The target is a bacterial antibiotic biosynthesis monooxygenase: MTIDRGILALLEAKPGKGEELAAFLEQGRALAAAEEGTVTWYAFKVSDTTYGIFDTFANEDGRQAHLTGAIPTALGNVAPDLLATDPDIRPVDVIAVK

The starting binder is an antibody Fv: VH: QVQLQQSDAELVKPGASVKISCKASGYNFTKNVYHWVKQKPEQGLEWIGYILPYFDIIKYNEKFKGKATLTADKSSSTAYMQLNSLTSEDSAVYFCKMQPRGYWGQGTTLTVSS VL: DIVMTQSQKFMSTSLGNRVSVTCKASQNVFFLLAWFQQKPGQSPKTLIYSATKRKSGVPDRFTGSGSGTDFTLTINNVQSEDLAEYFCQQFFKTPHTFGGGTKLEIK

Backbone model:
Amino acid sequence: MTIDRGILALLEAKPGKGEELAAFLEQGRALAAAEEGTVTWYAFKVSDTTYGIFDTFANEDGRQAHLTGAIPTALGNVAPDLLATDPDIRPVDVIAVK
Amino acid sequence: QVQLQQSDAELVKPGASVKISCKASGYNFTKNVYHWVKQKPEQGLEWIGYILPYFDIIKYNEKFKGKATLTADKSSSTAYMQLNSLTSEDSAVYFCKMQPRGYWGQGTTLTVSS
Amino acid sequence: DIVMTQSQKFMSTSLGNRVSVTCKASQNVFFLLAWFQQKPGQSPKTLIYSATKRKSGVPDRFTGSGSGTDFTLTINNVQSEDLAEYFCQQFFKTPHTFGGGTKLEIK
């Protein structure tokens, strides 16, 4: 199985909402585990207000299913309360995996 | 403020096609997911499908494949649903709904009458 | 397809009472459940998203609870304007299916 593509999502929390965003991202783990086409999934914290998700896929079908799946749907519902700006969603090509 | 304005009610004959519009305002059109929902009296609500214009992703309820075609025009911030080969079973109110935040359009009544 | 069941099609209550509308999923939908209110002649209005989160502008007498397969919308201190039909919908997997609805009558 070749892991050759991913998505980097950057999330900017509203002031004071960082911990709440982190708790939401923890809930996303169970949703990601249920996604057959998602090979790896990481939620991470950069700073008190900057968070992100990095995930990888073996094919485009898996990436497209993720982009419109349960996690972005749930994120969209909480975004008005938690995010300062729209999520910054970047499809990526994976250059190397160990 | 987000608003979803749907096209006016339609009265059409069996066998025709109709294209219902859903114009979004007050937010970035392409980054949102636009859902379509059918409501018939006494039969409840049925999910038809969605379109995500930013990535050109379209998903259909299998029940509506071949019946419905979803498109979007990014320049006019408008999502469309075309319904083909109309029969009386297609008479319903059709809603568009935006994700995120769950805003609904006002509905478009379609009457298919011989 | 995930079947969403609202076992009570009709409910009747009096002003000021507390009512609970239930919704059961045929398989785990986690917290990906929303509740809608539809008044006669109007489009649906989102009340609750993510099972428990009240949408901005919705009175706090509306609360959502549950996760997994069993979900409840509770209306405290029922008001006359709460006369409506209430639907659940899951958005965990396509097709994003709805419950059959529960019509609330105010005596």
């Amino acid at each position: 199985m070749t892991i050759d593509r991913g998505i980097l999502a950057l999330l900017e929390a509203k002031p004071g909402k960082g911990e709440e965003l982190a708790a939401f991202l923890e809930q996303g783990r169970a949703l990601a585990a249920a996604e057959e086409g998602t090979v790896t999934w990481y939620a991470f914290k950069v700073s008190d207000t900057t968070y992100g998700i990095f995930d990888t896929f073996a094919n485009e079908d898996g990436r497209q299913a993720h982009l419109t799946g349960a996690i972005p749907t749930a994120l969209g519902n909480v975004a008005p309360d938690l995010l300062a700006t729209d999520p910054d969603i970047r499809p990526v090509d994976v250059i190397a995996v160990k | 403020q987000v608003q979803l304005q749907q096209s006016d009610a339609e009265l059409v004959k069996p066998g025709a096609s109709v294209k219902i519009s859903c114009k979004a305002s007050g937010y970035n059109f392409t980054k949102n997911v636009y859902h379509w929902v059918k409501q018939k009296p006494e039969q409840g609500l049925e999910w038809i499908g969605y379109i995500l214009p930013y990535f050109d992703i379209i998903k259909y309820n299998e029940k509506f494949k071949g019946k419905a075609t979803l498109t979007a025009d990014k320049s006019s911030s408008t999502a469309y649903m075309q319904l083909n080969s109309l029969t009386s079973e297609d008479s319903a109110v059709y809603f568009c709904k935006m994700q995120p935040r769950g805003y609904w359009g006002q509905g478009t009544t379609l009457t298919v009458s011989s | 397809d995930i079947v969403m069941t609202q076992s009570q099609k009709f409910m009747s209550t009096s002003l000021g009472n507390r009512v609970s509308v239930t919704c059961k999923a045929s398989q785990n939908v986690f917290f990906l459940l929303a509740w809608f209110q539809q008044k006669p002649g109007q489009s649906p209005k989102t009340l609750i998203y993510s099972a428990t989160k009240r949408k901005s502008g919705v009175p706090d007498r509306f609360t959502g609870s549950g996760s997994g397969t069993d979900f409840t919308l509770t209306i405290n201190n029922v008001q006359s304007e709460d006369l409506a039909e209430y639907f659940c919908q899951q958005f965990f997997k396509t097709p994003h299916t709805f419950g059959g609805g529960t019509k609330l009558e105010i005596k």

Heavy- and light-chain residues carry the prefixes H: and L:, and target residues have none. Numbering is sequential along each chain and follows no antibody scheme. All structures and binding outcomes here are computed predictions, with no experiment behind them.

The starting site is largely helical. CDR-L1 covers a hydrophobic patch around Leu31 and Ala74, while CDR-H2 lies against Leu67, Thr68 and the strand residues Ile89 and Pro91. CDR-H3 and the framework residue L:Tyr49 meet the stretch from Gly76 to Asp81.

## Round 1: H:Ile57 and L:Phe91

The first variant is H:Ile57→Tyr/L:Phe91→His. The isoleucine rests against Gln64, Leu67 and Thr68, and the phenylalanine grazes Thr73. Predicted affinity, with the starting design as reference, decreases sharply.

The variant cannot be placed reliably on the target. Tyrosine may crowd the helix, but the two effects cannot be separated, and both mutations are dropped.

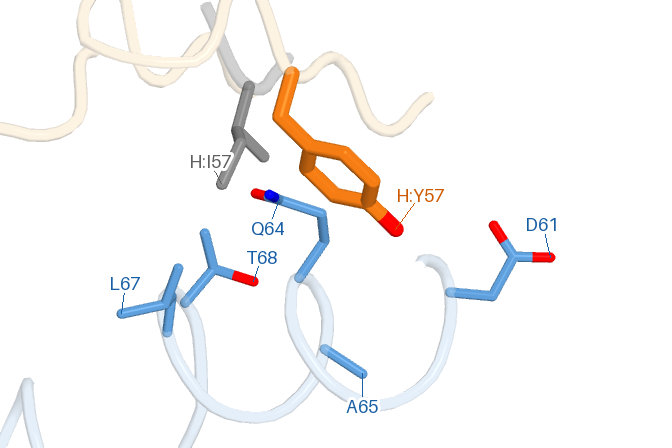
H:Ile57→Tyr near Gln64, Leu67 and Thr68, with the old side chain gray, the new one orange and target residues blue. Each close-up shows one of several predicted models, with close polar atoms joined by dashes; some don't hold up in repeat predictions, and the text doesn't count them.

## Round 2: L:Phe30

L:Phe30→Tyr adds a hydroxyl to a ring that touches Ala30, Leu31 and Ala34. When it is introduced, the modelled complex is much weaker.

No dependable binding geometry emerges. These nonpolar target side chains offer no hydrogen-bond partner, so burying a hydroxyl among them is probably costly.

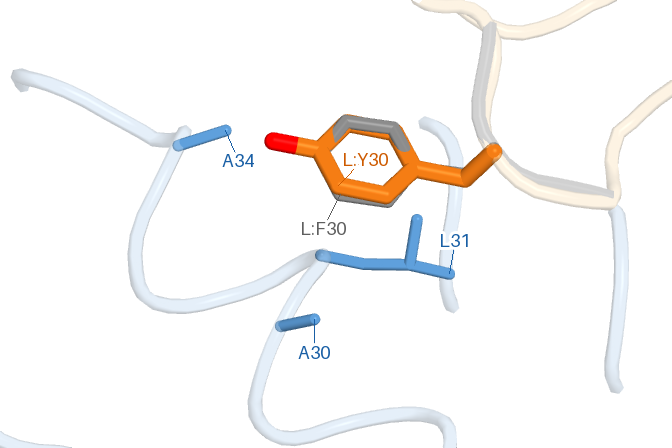
L:Phe30→Tyr laid onto the earlier pose, beside Ala30, Leu31 and Ala34.

## Round 3: L:Leu32

L:Leu32→Glu replaces a side chain nestled among Leu31, Ala70 and Ala74. According to the model, this likely diminishes binding severely.

The binder's position becomes uncertain. A carboxylate here would presumably shed water without gaining a compensating partner.

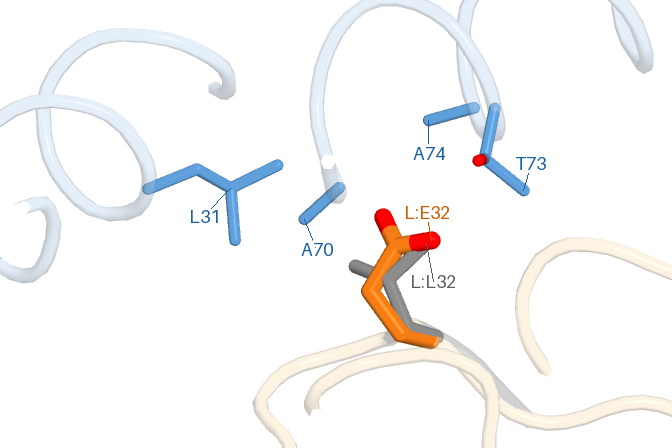
L:Leu32→Glu laid onto the earlier pose, beside Leu31, Ala70 and Ala74.

## Round 4: H:Phe55 and L:Leu32

H:Phe55→Ser/L:Leu32→Ile changes the ring covering Leu67, Ile89 and Pro91, along with the same leucine. The variant behaves in the prediction as a badly compromised binder.

Its contacts cannot be assigned. Serine gives up much nonpolar surface and isoleucine branches closer to the backbone, and either could be responsible.

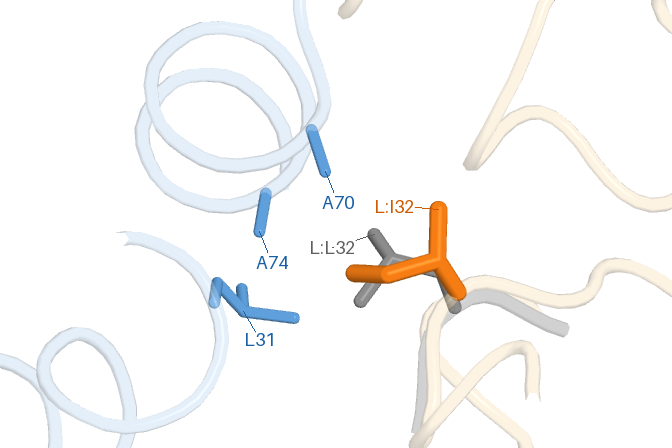
L:Leu32→Ile with Leu31, Ala70 and Ala74.

## Round 5: H:Phe55 and L:Ser50

H:Phe55→Leu/L:Ser50→Thr alters the same ring and a serine that only brushes Asn77. Computed affinity falls far below that of the starting design.

No reliable arrangement is found. Leucine may be unable to span Leu67, Ile89 and Pro91 as the ring does, although neither replacement of H:Phe55 has been tested alone.

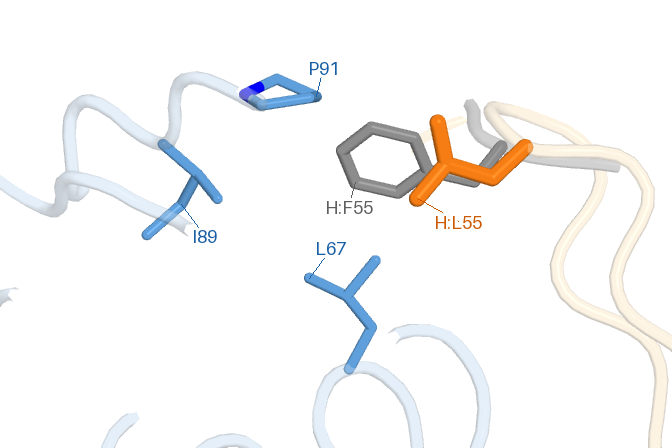
H:Phe55→Leu with Leu67, Ile89 and Pro91.

## Round 6: L:Phe92

L:Phe92→Thr puts a small polar residue in place of a CDR-L3 ring touching Ala34. With this mutation, the predicted complex is weaker.

The new contacts are uncertain, but threonine probably covers less of the hydrophobic patch's edge.

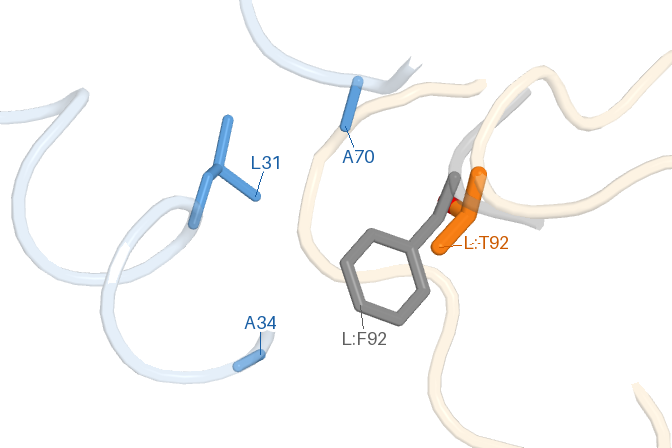
L:Phe92→Thr with Leu31, Ala34 and Ala70.

## Round 7: L:Phe92

L:Phe92→Leu exchanges the ring on Ala34 for an aliphatic side chain. The model indicates that this likely diminishes binding.

Again the placement is unreliable. Together with round 6, this suggests that the position needs the reach or flat face of a ring as well as hydrophobicity.

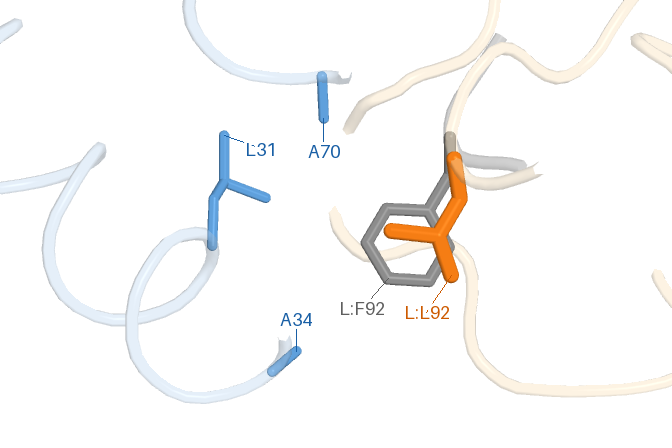
L:Phe92→Leu with Leu31, Ala34 and Ala70.

## Round 8: H:Tyr27 and L:Leu32

H:Tyr27→His/L:Leu32→Lys changes a tyrosine with no persistent target contact and the leucine on Leu31, Ala70 and Ala74. The variant is modelled as a severely compromised binder, so the starting design remains the best design so far.

No trustworthy geometry results. Round 3 suggests that charge is unwelcome at L:32, although the histidine may contribute too.

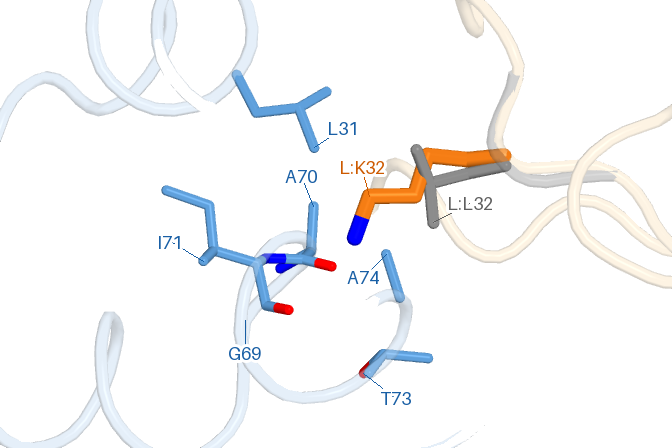
L:Leu32→Lys laid onto the earlier pose, near Leu31, Ala70, Thr73 and Ala74.

## Round 9: L:Phe31

L:Phe31→Trp enlarges a ring lying against Gln27, Leu31 and Ala74. Predicted affinity increases, and the mutation is carried forward.

Tryptophan touches the same residues, while L:Tyr49 loses its hydrogen bond to the Asn77 backbone. The broader indole probably covers the patch more fully, outweighing that loss.

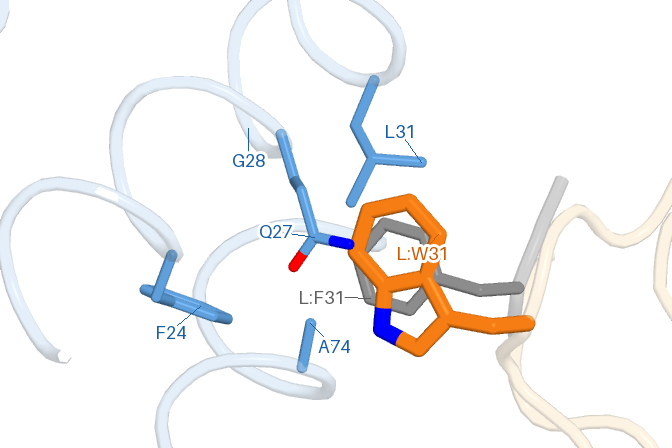
L:Phe31→Trp with Phe24, Gln27, Leu31 and Ala74.

## Round 10: L:Lys55 and L:Phe92

Next comes L:Lys55→Arg/L:Phe92→Leu. The lysine has no lasting target contact, while the phenylalanine now touches Leu31, Ala34 and Ala70. When the pair is introduced, the computed complex is weaker than that of the best design so far.

Neither new side chain engages the target consistently. Since L:Phe92→Leu alone is unfavorable in round 7, the lost ring is the likelier cause.

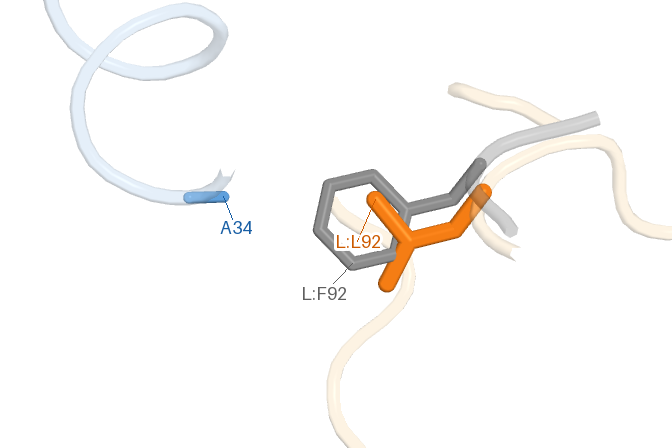
L:Phe92→Leu near Ala34, with the old binder laid onto the new pose.

## Round 11: L:Phe30 and L:Lys55

L:Phe30→Leu/L:Lys55→Arg combines the same arginine with a change to the ring now resting on Ala30 and Leu31. By the model's account, this likely diminishes binding greatly.

The binder has no well-defined position. Read alongside round 2, the result hints that L:30 needs phenylalanine's particular shape, though leucine is not tested alone.

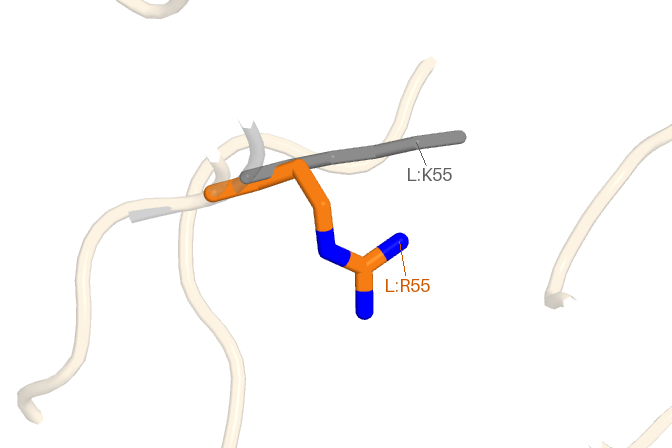
L:Lys55→Arg laid onto the earlier pose, with no target residue close enough to draw.

## Round 12: H:Pro100 and L:Phe30

H:Pro100→Ser/L:Phe30→Leu changes the CDR-H3 proline on Gly76 and the ring on Ala30 and Leu31. The variant is predicted to be a much poorer binder.

Its interface cannot be described with confidence. L:Leu30 is common to this round and the last, which adds to the suspicion against it, but serine could also loosen CDR-H3.

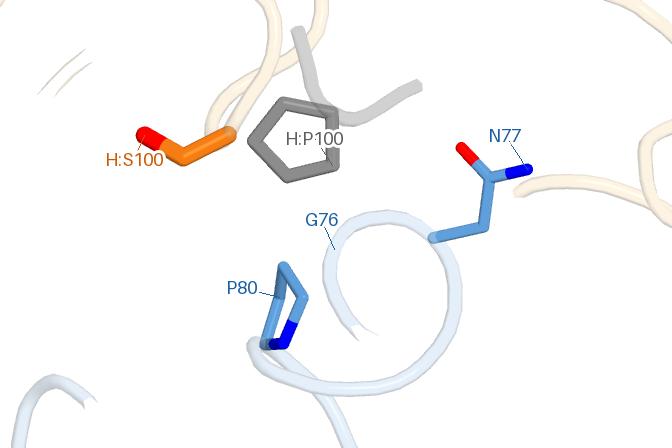
H:Pro100→Ser laid onto the earlier pose, near Gly76, Asn77 and Pro80.

## Round 13: H:Pro100 and L:Lys55

H:Pro100→Tyr/L:Lys55→Arg replaces the proline on Gly76 and the unengaged lysine. Relative to the best design so far, predicted affinity increases greatly, and both mutations are kept.

The binder shifts on the target. H:Tyr100 lies against Leu75, Gly76, Pro87 and Ile89, while L:Arg55 hydrogen-bonds to the Asn77 backbone, touches Pro80 and forms a salt bridge with Asp81. Elsewhere, H:Lys31 gains a salt bridge with Asp88, H:Asn32 a hydrogen bond to Asp86, and H:Tyr54 a contact with Pro91. H:Tyr50 loses a hydrogen bond to Thr68, H:Ile57 leaves that residue, and H:Arg101 leaves Pro80.

Arginine finds no steady partner in round 10, so the tyrosine may favor an orientation that brings it within reach. Neither is tested alone, and the credit belongs to the pair.

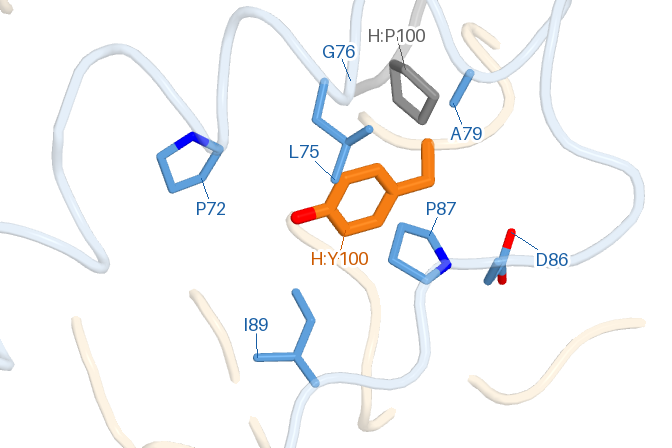
H:Pro100→Tyr among Leu75, Gly76, Pro87 and Ile89, with the old binder laid onto the new pose.

## Round 14: H:Tyr50 and L:Leu32

H:Tyr50→Phe/L:Leu32→Tyr alters a tyrosine that now touches Thr68 and hydrogen-bonds to its backbone, and the leucine on Leu31 and Ala74. With both introduced, the modelled complex is about as tight as before, and neither is kept.

H:Phe50 still touches Thr68 and L:Tyr32 retains the leucine's partners, but L:Trp31 loses Leu31. Unless opposing effects cancel, the hydrogen bond is dispensable and L:32 can accept an uncharged ring.

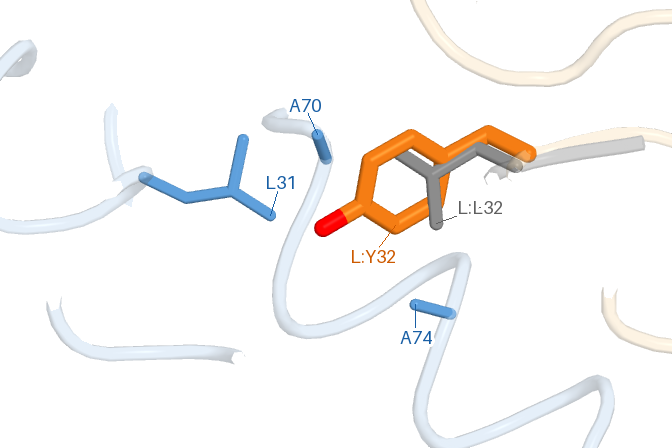
L:Leu32→Tyr with Leu31, Ala70 and Ala74.

## Round 15: H:Tyr50

H:Tyr50→Val removes both the ring and the hydroxyl that meet Thr68. According to the model, this likely enhances binding, and the variant becomes the best design so far.

Valine makes no consistent target contact. H:Leu52 gains a contact with Leu67, while H:Asn32 loses its hydrogen bond to Asp86. A smaller residue may let CDR-H2 settle against the helix, but the contacts only partly explain the gain.

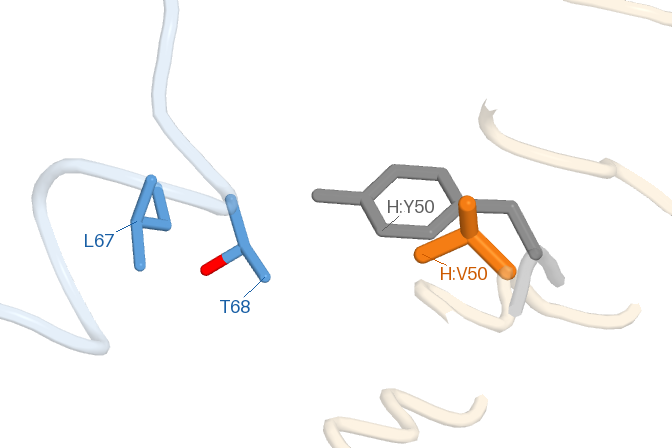
H:Tyr50→Val with Leu67 and Thr68.

## Round 16: L:Tyr49

L:Tyr49→Trp enlarges the framework ring lying along Asn77, Val78 and Asp81. The variant behaves in the model as a compromised binder and is set aside.

Tryptophan keeps those contacts, reaches Leu82 and hydrogen-bonds to Asp81, so the contacts do not explain the decline. Touching more of the target does not guarantee a better fit.

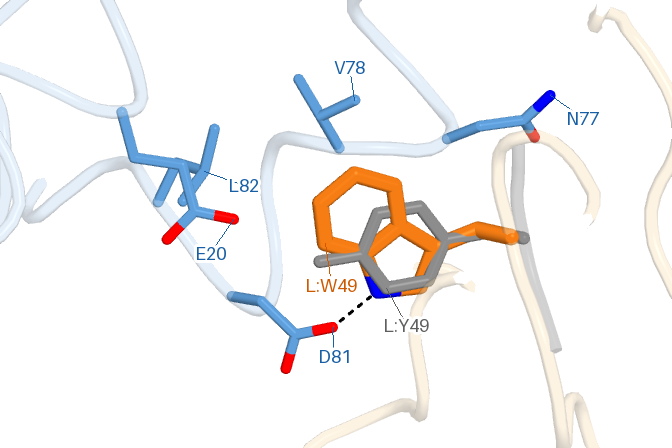
L:Tyr49→Trp with Asn77, Val78, Asp81 and Leu82.

## Round 17: H:Ile57

H:Ile57→Val shortens a side chain touching Gln64 and Leu67. Predicted affinity is roughly maintained, and isoleucine stays.

Valine reaches only Gln64, while H:Phe55 picks up Arg90. The small loss and gain may offset each other.

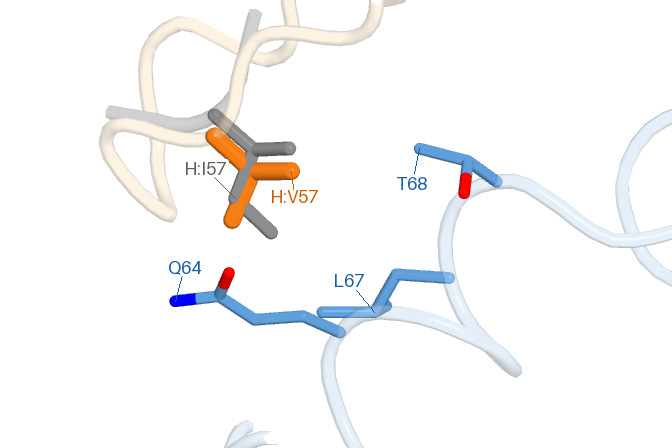
H:Ile57→Val with Gln64, Leu67 and Thr68.

## Round 18: L:Phe91

L:Phe91→Asn substitutes an amide for the ring now lying on Thr73 and Asn77. When it is introduced, the computed complex is essentially no different in strength, and the mutation is not kept.

Asparagine touches Thr73 and hydrogen-bonds to Asn77, and L:Phe92 gains Ala70. Beside these polar target residues, a hydrogen bond can apparently stand in for ring packing.

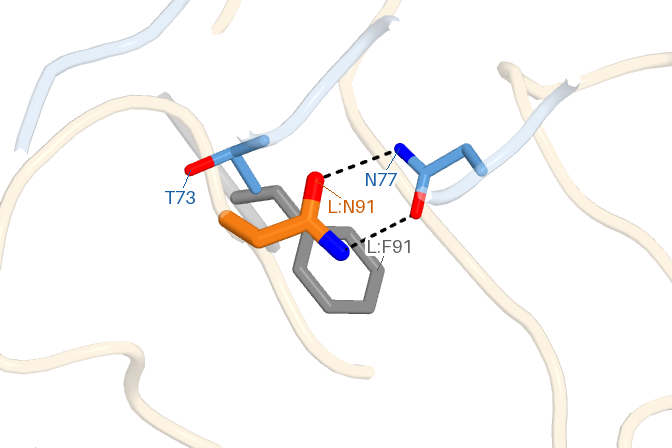
L:Phe91→Asn with Thr73 and Asn77.

## The final design

The best design overall comes from round 15 and carries H:Tyr50→Val/H:Pro100→Tyr/L:Phe31→Trp/L:Lys55→Arg. It is predicted to bind far better than the starting design, with a confidently modelled interface.

Its sequence is: VH: QVQLQQSDAELVKPGASVKISCKASGYNFTKNVYHWVKQKPEQGLEWIGVILPYFDIIKYNEKFKGKATLTADKSSSTAYMQLNSLTSEDSAVYFCKMQYRGYWGQGTTLTVSS VL: DIVMTQSQKFMSTSLGNRVSVTCKASQNVFWLLAWFQQKPGQSPKTLIYSATKRRSGVPDRFTGSGSGTDFTLTINNVQSEDLAEYFCQQFFKTPHTFGGGTKLEIK

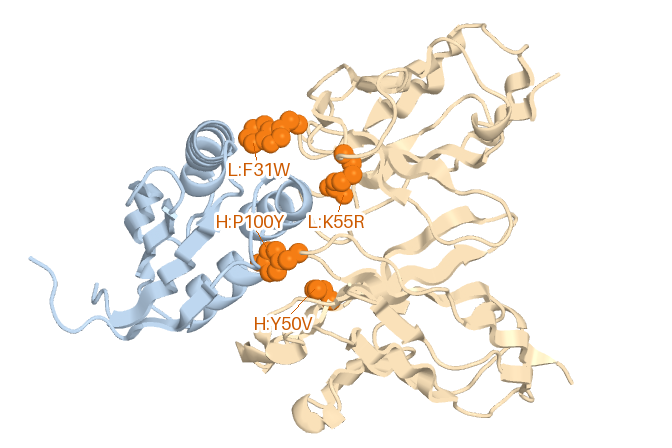
The final complex, with the target pale blue, the binder pale orange and side chains that differ from the start as orange spheres.

## What this target wants

On the Leu31 and Ala74 patch, the predictions favor broad hydrophobic side chains: tryptophan at L:31, phenylalanine at L:92 and an uncharged residue such as leucine at L:32. Phenylalanine at L:30 is also worth keeping. It is not among the final contacts, but every variant replacing it fares much worse.

Where helix meets strand, they favor aromatic rings, with H:Tyr100 reaching from Leu75 to Ile89 and H:Phe55 covering Ile7, Leu67, Ile89 and Pro91. Nearby acidic residues take basic partners: L:Arg55 for Asp81, H:Arg101 for Asp86 and H:Lys31 for Asp88. The evidence supports H:Tyr100 and L:Arg55 as a pair. Valine is preferred to a ring at H:50, while H:57 tolerates valine and L:91 asparagine.

The predictions argue against charge at L:32, an added hydroxyl at L:30, tryptophan at L:49 and smaller side chains at L:92. Less certainly, because those mutations come only in pairs, they also disfavor shrinking L:30 or H:55 and enlarging H:57.